# Minibinder mutants against a Vibrio DUF2059 domain-containing protein

Target sequence: MKRILMIIGLVLFSNSSLAGEREALELQVAELMGVSKLVDDIVSTSKSEIVRLNPWLAQASKEASLEPFLRFSKQKYFSAYIDAYSVYTDDELRKLLDFYRSDMGRWYLEKGIEYNEDVVERFTEVSASINDEFLEYLNKFQEAP

Starting binder (70 residues): MKKLEKLIKEHFKEQDKITKDFLKSAAASFNPDSASLFIQHFHDLSKNEFEFAKKVLKVLDEEEKEEKKK

Backbone model:
């Protein structure tokens, strides 16, 4: 019941739905899965790439102007993830919640955090490598034989 | 050993494959910051997550049936 306070905050995003057992189950599962952090990481990575590839955004005031769009994007990604839970019955969501709270489920979630951190590092390295190769190619093109 | 542990291991292998495929697609793209690439990647990751949950639910249902036989 103490987790209902988190649900009250999220109910304000619903147009006609009030906080109910189904919505509470969805949000509790999403919380344990770290969906909000996953969405934040995806959007933050995209922001870094957008700013790096668009130098005119590097000015602090221009970069800060992206925040309303980034916040909107996070909300859209989060909502889509929650909406996808519609494939589960209430009983299935309860079973998933019980699994994620179990020792095995906690181990899975902890390993997921470790994996996501590694993926972000790998993506950053690949992106930097591609950008470096592109700039090197561009320099060769601008150099007259 | 446990079916659930095997499912978790398989999930992370599939997730790694999805990520590698995404990075290859980005490297091959002339416009690697395309929103469509990110949308496809998020879709692939989310699909894998929901498939894992289906498998977990199946194992949990099988375990419940075995308990009820007792």
């Amino acid at each position: 019941m103490k987790r209902i306070l988190m649900i009250i905050g999220l109910v304000l995003f619903s147009n006609s739905s009030l906080a109910g057992e189904r919505e509470a189950l969805e949000l509790q599962v999403a919380e344990l899965m770290g969906v909000s952090k996953l969405v934040d990481d995806i959007v933050s990575t995209s922001k870094s790439e957008i700013v790096r590839l668009n130098p005119w955004l590097a000015q602090a005031s221009k970069e800060a102007s992206l925040e309303p769009f980034l916040r909107f994007s996070k909300q859209k990604y989060f909502s889509a993830y929650i909406d996808a839970y519609s494939v589960y019955t209430d009983d299935e969501l309860r079973k998933l919640l019980d699994f994620y709270r179990s020792d095995m489920g906690r181990w899975y979630l902890e390993k997921g955090i470790e994996y996501n951190e590694d993926v972000v590092e790998r993506f950053t390295e690949v992106s930097a490598s591609i950008n470096d190769e592109f700039l090197e190619y561009l320099n060769k093109f601008q150099e007259a034989p | 050993m446990k079916k659930l542990e095997k499912l978790i291991k398989e999930h992370f292998k599939e997730q790694d494959k999805i990520t590698k495929d995404f990075l290859k697609s980005a490297a091959a793209s002339f416009n690697p910051d395309s929103a469509s690439l990110f949308i496809q990647h998020f879709h692939d990751l989310s699909k894998n997550e929901f498939e894992f949950a289906k498998k977990v639910l199946k194992v949990l249902d099988e375990e419940e049936k075995e308990e009820k036989k007792k």

The site was largely helical and rich in aromatic side chains. The binder's first helix ran along target residues from Phe99 to Phe123, while its second reached target Met33, Ile42 and the stretch from Tyr81 to Phe99. All structures and binding outcomes here were computed, not measured. Each mutant was made from the current lead, initially the starting binder, and compared with it. Residues belong to the binder unless marked as the target's.

## p.Phe12Val/p.Thr19Leu/p.Phe42Tyr

When p.Phe12Val/p.Thr19Leu/p.Phe42Tyr was modeled, the complex was destabilized, and the starting binder was kept. Phe12 had rested against target Tyr108, Lys111 and Gly112, Thr19 against target Val119, and Phe42 against target Ile42. The mutant had no reliable pose, so its contacts were unknown. Valine may have been too small to replace the ring at position 12.

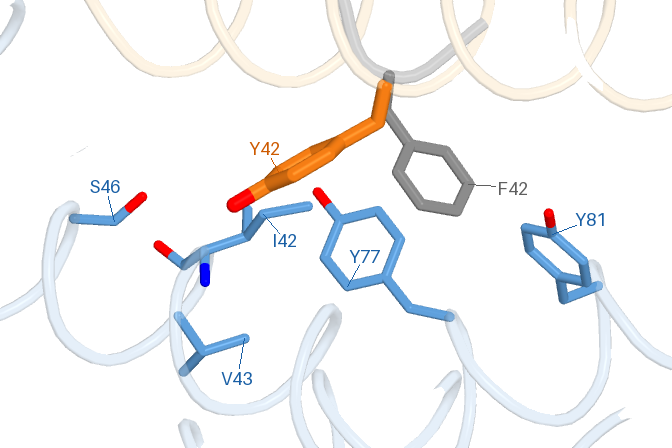
Binder p.Phe42Tyr, overlaid on the earlier design's pose near target Ile42, Val43, Ser46, Tyr77 and Tyr81, with the old side chain gray, the new one orange and target residues blue. Each close-up shows one of several predicted models, with close polar atoms joined by dashes; the text goes by what most predictions agree on, which may be fewer bonds.

## p.Ile8Ser/p.Ala27Ile/p.Asp61Glu

The takeaway for p.Ile8Ser/p.Ala27Ile/p.Asp61Glu was that predicted binding deteriorated sharply. The mutant could not be placed with confidence and was dropped. Ala27 and Asp61 had only grazed the target, whereas Ile8 had nestled against target Met104, Trp107 and Tyr108. Small, polar serine plausibly left that hydrophobic patch uncovered.

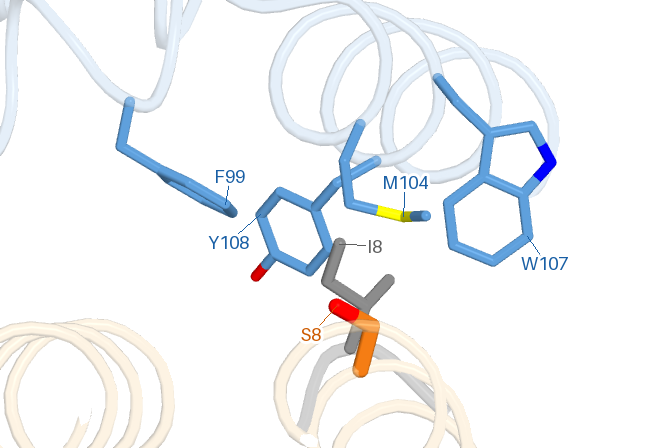
Binder p.Ile8Ser beside target Phe99, Met104, Trp107 and Tyr108.

## p.Ala26Leu/p.Phe42Met/p.Ala53Asn

For p.Ala26Leu/p.Phe42Met/p.Ala53Asn, predicted affinity went up, and this mutant became the current lead. Ala26 had hardly reached target Ile130, but leucine packed against it and target Phe123 and Val126. Met42 kept target Ile42 and added target Leu38. Asn53 retained alanine's contacts with target Tyr88 and Leu96, and hydrogen-bonded to target Tyr88 and Tyr100. Each change added contacts, so any of them could have contributed.

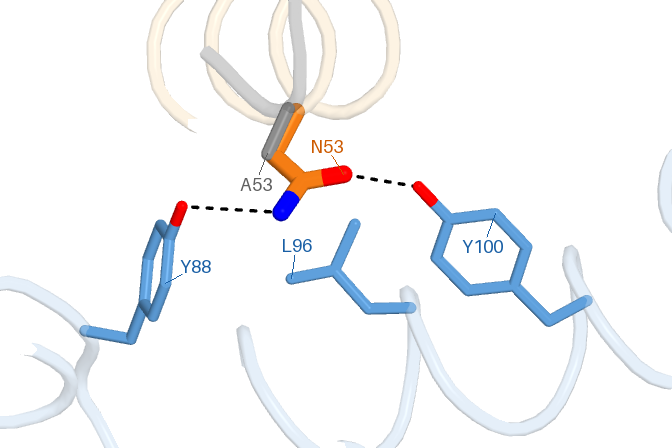
Binder p.Ala53Asn beside target Tyr88, Leu96 and Tyr100.

## p.Gln15Met/p.Phe50His/p.Glu64Asp

Once p.Gln15Met/p.Phe50His/p.Glu64Asp was introduced, the modeled interaction weakened, and the changes were discarded. Met15 met target Tyr115 much as glutamine had. His50, in the second helix, gained hydrogen bonding to target Tyr88 but lost phenylalanine's packing against target Ala84 and Tyr85. The shorter Asp64 lost the salt bridge to target Lys95. Either loss might have outweighed the new polar contact.

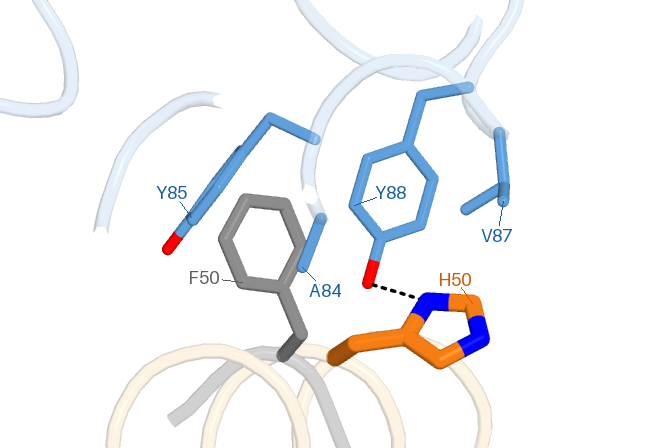
Binder p.Phe50His beside target Ala84, Tyr85, Val87 and Tyr88.

## p.Leu23Phe/p.Phe38Tyr

Owing to p.Leu23Phe/p.Phe38Tyr, the complex was predicted to strengthen, and both changes were carried forward. Phe23 kept leucine's contacts with target Arg122 and Phe123 and extended to target Val126. Tyr38 still touched target Thr45 and also met target Phe123, as did Ser34. Enclosing that target ring from both binder helices probably helped.

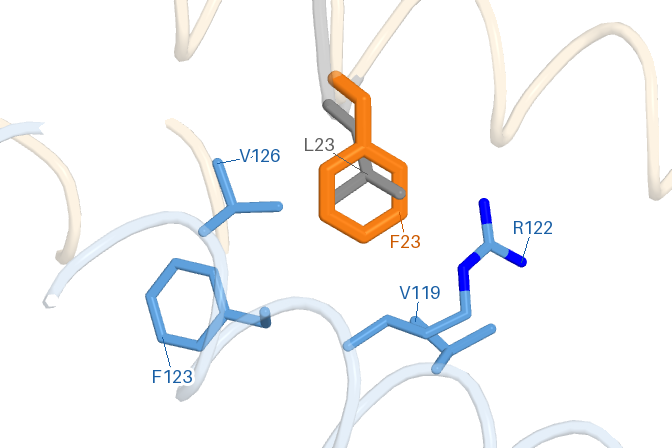
Binder p.Leu23Phe beside target Val119, Arg122, Phe123 and Val126.

## p.Asp16Glu/p.Phe30Gln/p.Leu57Ile

When p.Asp16Glu/p.Phe30Gln/p.Leu57Ile was modeled, the complex was greatly destabilized, so the current lead stayed. Glu16 gained a backbone hydrogen bond with target Tyr115. Gln30, in the loop between the helices, skimmed target Phe134 as phenylalanine had. Ile57 kept leucine's partners, target Tyr88, Glu92 and Leu96. These contacts did not explain the drop.

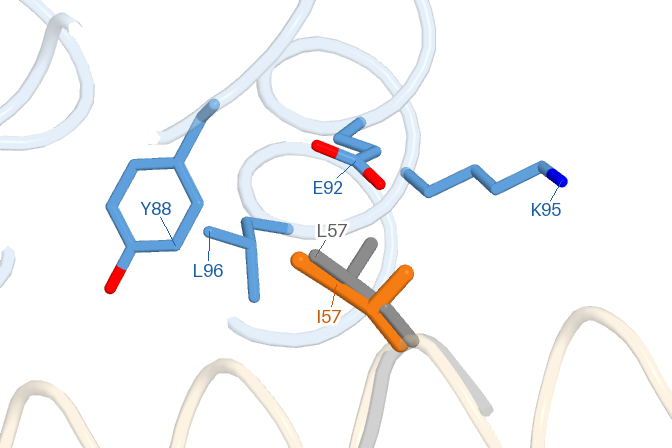
Binder p.Leu57Ile beside target Tyr88, Glu92, Lys95 and Leu96.

## p.Glu5Asp/p.Phe30Trp/p.Tyr38Ile

For p.Glu5Asp/p.Phe30Trp/p.Tyr38Ile, the upshot was poorer predicted binding, and nothing was retained. Position 5 stayed marginal to target Met104, while Trp30 gained packing against target Phe134 and Tyr137. Ile38 kept tyrosine's contacts with target Thr45 and Phe123. However, Leu26 lost target Val126 and Ser34 lost target Phe123, suggesting a looser fit around that ring.

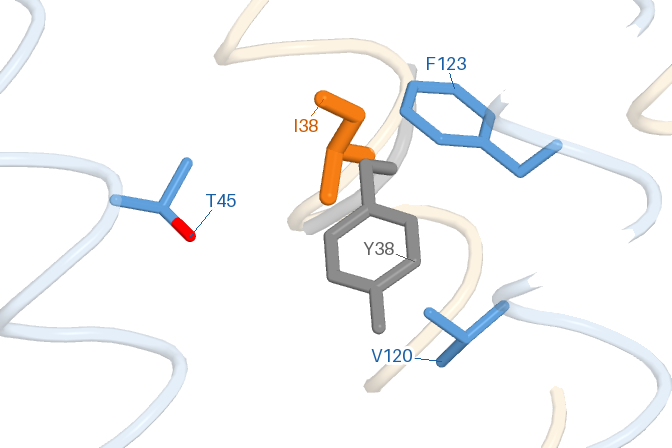
Binder p.Tyr38Ile beside target Thr45, Val120 and Phe123.

## p.Thr19Asn/p.Phe22Tyr

With p.Thr19Asn/p.Phe22Tyr, predicted affinity went down, and the current lead was kept. Asn19 preserved threonine's hydrogen bond to target Tyr115 and its packing against target Val119. Tyr22 largely lost phenylalanine's contact with target Phe123, and Phe23, Leu26 and Ser34 each lost a contact too. The added hydroxyl may have disturbed this mostly nonpolar cluster, although it was never tested alone.

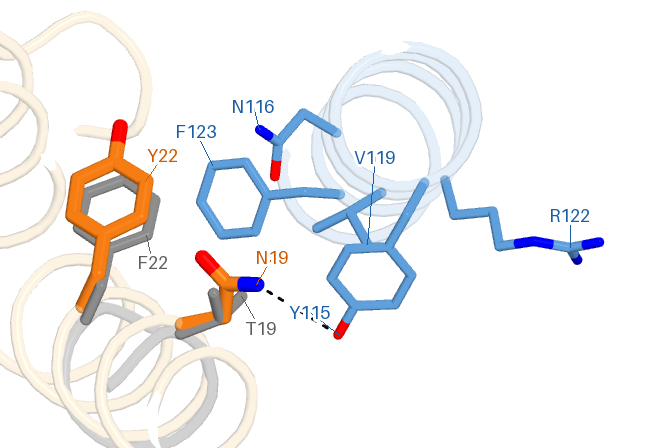
Binder p.Thr19Asn/p.Phe22Tyr beside target Tyr115, Asn116, Val119, Arg122 and Phe123.

## p.Phe23Trp/p.Leu45Ser/p.Phe52Ser

Once p.Phe23Trp/p.Leu45Ser/p.Phe52Ser was in place, the predicted interaction weakened, and the mutant was set aside. Trp23 reached the same target residues as phenylalanine, and Ser45 gave up only a faint contact with target Asn116. Ser52 lost the ring's packing against target Phe99 and Tyr108, while His11 and Glu49 lost hydrogen bonds to that tyrosine. Uncovering these target aromatics seemed the likeliest cost.

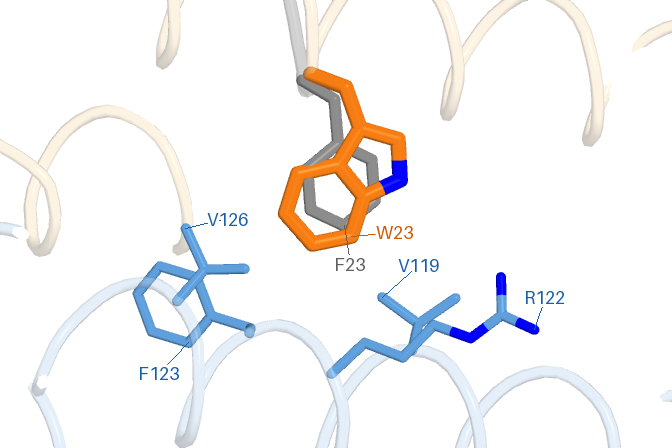
Binder p.Phe23Trp beside target Val119, Arg122, Phe123 and Val126.

## p.Met42Leu/p.Leu45Gln/p.Phe50Met

As a result of p.Met42Leu/p.Leu45Gln/p.Phe50Met, the modeled complex strengthened, making this the current lead. Leu42 added target Asp41 to methionine's contacts with target Leu38 and Ile42. Gln45 remained peripheral. Met50 lost a backbone hydrogen bond with target Tyr88 but, unlike the earlier histidine, kept packing against target Ala84 and Tyr85 as well as Tyr88. Nonpolar bulk apparently mattered more there than a ring.

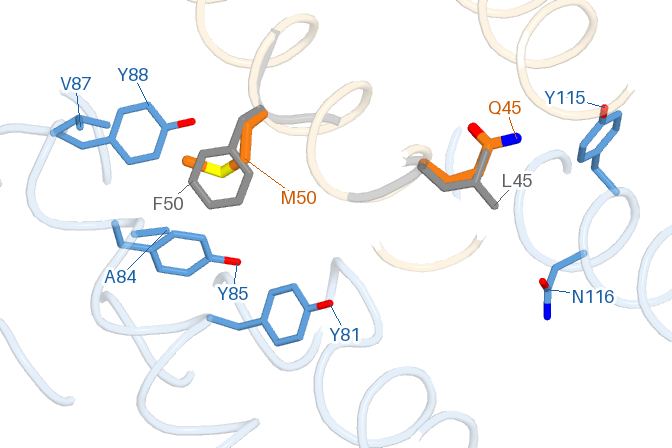
Binder p.Phe50Met/p.Leu45Gln beside target Tyr81, Ala84, Tyr85, Val87, Tyr88, Tyr115 and Asn116.

## p.Phe30Ala/p.Glu49Arg

When p.Phe30Ala/p.Glu49Arg was modeled, the complex was essentially unaffected, and the current lead stayed. Ala30 lost the loop's contact with target Tyr137. Arg49 kept glutamate's packing against target Met33 and hydrogen bond to target Tyr108, and also packed against that tyrosine. Asn53 lost its contacts with target Tyr88. Both positions may have been tolerant, or gains and losses may have canceled.

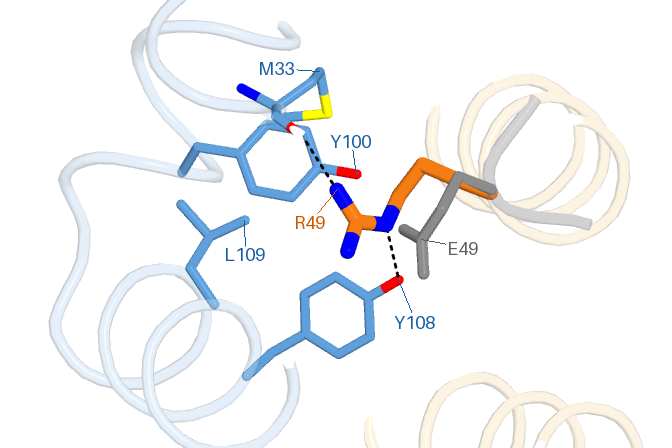
Binder p.Glu49Arg beside target Met33, Tyr100, Tyr108 and Leu109.

## p.Lys24Asp/p.Lys70Gln

The takeaway for p.Lys24Asp/p.Lys70Gln was that predicted binding improved, and both changes joined the current lead. Neither position 24, in the first helix, nor the C-terminal position 70 touched the target steadily before or after. Elsewhere, Ile8 regained target Trp107, Phe12 traded that residue for target Lys111 and Gly112, and Phe52 lost target Tyr100. The binder became more negative, but no direct contact explained the gain.

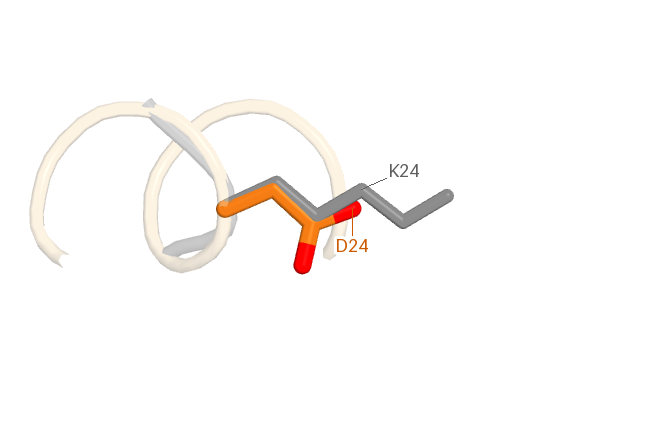
Binder p.Lys24Asp, with no target residue close enough to be drawn.

## p.Ile8Val/p.Leu42Val/p.Glu64Arg

For p.Ile8Val/p.Leu42Val/p.Glu64Arg, predicted affinity fell, and none of the changes was kept. Val8 still met target Trp107 but lost target Met104 and Tyr108, while Val42 lost target Asp41. Arg64 replaced the salt bridge to target Lys95 with two positive charges close together. Both shorter hydrophobic reach and repulsion could have contributed.

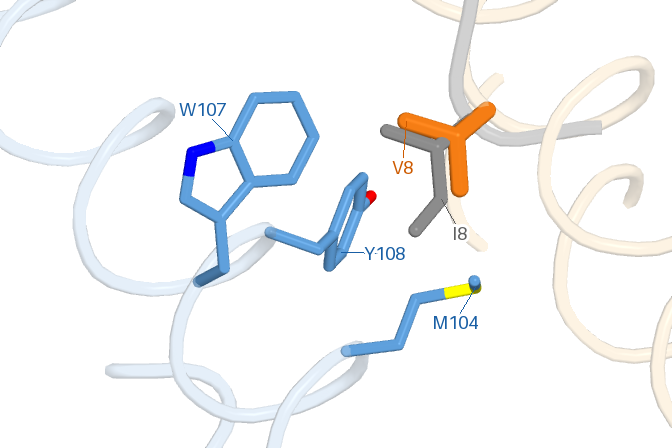
Binder p.Ile8Val beside target Met104, Trp107 and Tyr108.

## p.Phe23Val/p.Ser34Pro

Once p.Phe23Val/p.Ser34Pro was introduced, the computed interaction weakened, leaving the current lead in place. Phe23 had covered target Val119, Arg122, Phe123 and Val126, whereas valine only brushed the arginine and Val126. Pro34, early in the second helix, mostly lost serine's contact with target Phe123. Phe30 also lost target Phe134 and Tyr137, so this end of the interface appeared to loosen.

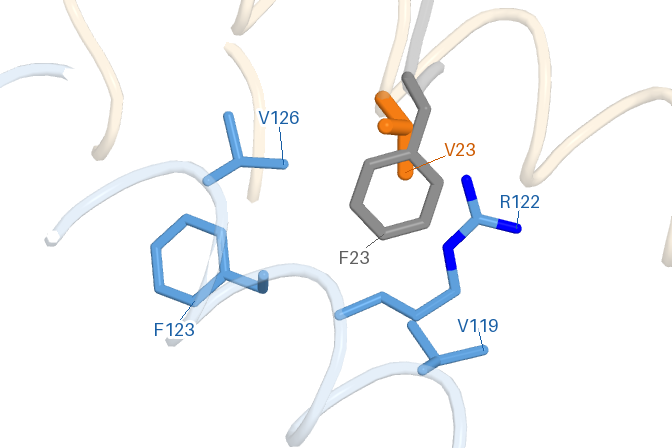
Binder p.Phe23Val beside target Val119, Arg122, Phe123 and Val126.

## p.Met1Phe/p.Phe52Tyr

Owing to p.Met1Phe/p.Phe52Tyr, the predicted complex weakened substantially, and the mutant was dropped. The N-terminal residue touched target Met104 either way. Tyr52 kept target Tyr108 but exchanged target Phe99 for Tyr100, and neighboring Asn53 lost target Met33. As with serine earlier, a hydroxyl-bearing residue at position 52 left target Phe99, suggesting that this spot suited a wholly nonpolar ring.

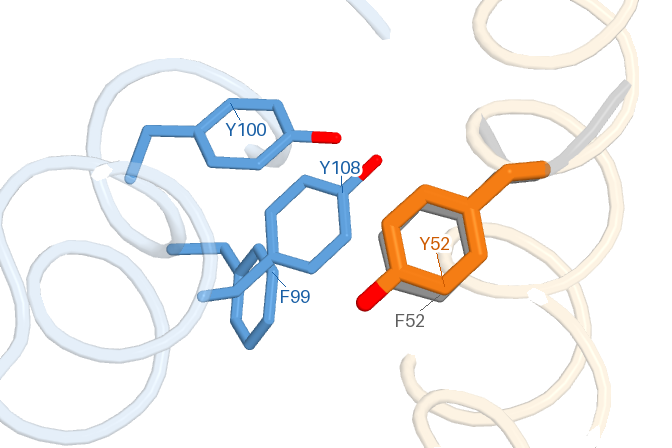
Binder p.Phe52Tyr beside target Phe99, Tyr100 and Tyr108.

## p.Glu49Arg/p.Asn53Lys

When p.Glu49Arg/p.Asn53Lys was modeled, the complex was strongly destabilized, and neither change was kept. Arg49 packed against target Met33, which glutamate had only grazed in the current lead. Lys53 packed against target Tyr88, Leu96 and Tyr100 but lost asparagine's hydrogen bonds to both tyrosines. Since Arg49 had been tolerated in another mutant, a charged lysine in this aromatic niche was the more likely cause.

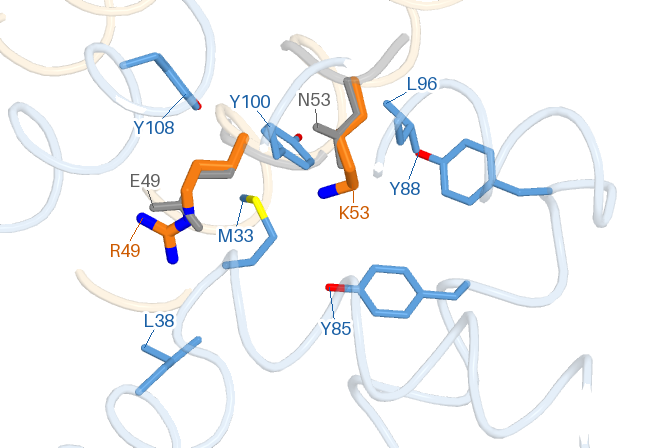
Binder p.Glu49Arg/p.Asn53Lys beside target Met33, Leu38, Tyr85, Tyr88, Leu96, Tyr100 and Tyr108.

## Final design

The best design overall carried p.Leu23Phe/p.Lys24Asp/p.Ala26Leu/p.Phe38Tyr/p.Phe42Leu/p.Leu45Gln/p.Phe50Met/p.Ala53Asn/p.Lys70Gln. It was predicted to bind far better than the starting binder, with a confidently modeled interface.

Final sequence: MKKLEKLIKEHFKEQDKITKDFFDSLAASFNPDSASLYIQHLHDQSKNEMEFNKKVLKVLDEEEKEEKKQ

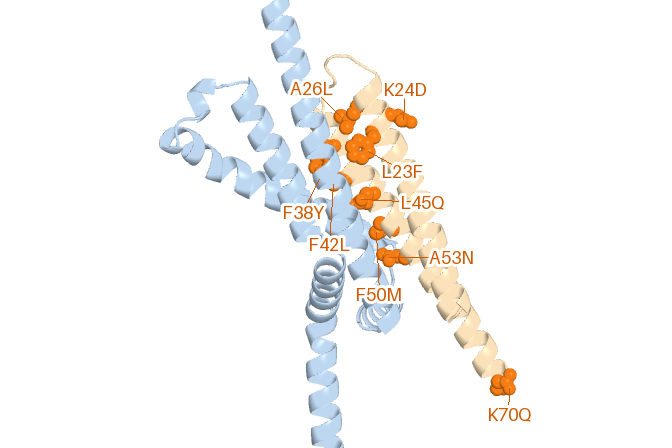
The whole final complex, with the target pale blue, the binder pale orange and side chains that differ from the start as orange spheres.

## What this target wants from a binder

The predictions favored well-fitted hydrophobic side chains along both helices, although every mutant combined changes, so preferences at single positions remained inferences. Ile8, Phe12 and Phe52 covered the target patch around Phe99, Met104, Trp107 and Tyr108. Phe22, Phe23, Leu26 and Tyr38 surrounded target Phe123. Medium-sized nonpolar residues were favored at position 42 (leucine or methionine, against target Leu38 and Ile42) and position 50 (methionine, against target Ala84, Tyr85 and Tyr88), with Leu57 against target Tyr88 and Leu96.

The favored polar contacts came from Asn53, whose neutral amide bonded to target Tyr88 and Tyr100, and Glu64, which was long enough to pair with target Lys95. Gln15, Asp16 and Thr19 also formed hydrogen bonds with target Tyr115.

The predictions disfavored mutants with serine or valine at 8, valine at 12, 23 or 42, hydroxyl-bearing residues at 22, 42 or 52, histidine at 50, lysine at 53, and aspartate or arginine at 64. Extra bulk alone was no guide, since mutants with tryptophan at 23 or 30 kept or gained contacts at those positions yet were predicted to bind less well.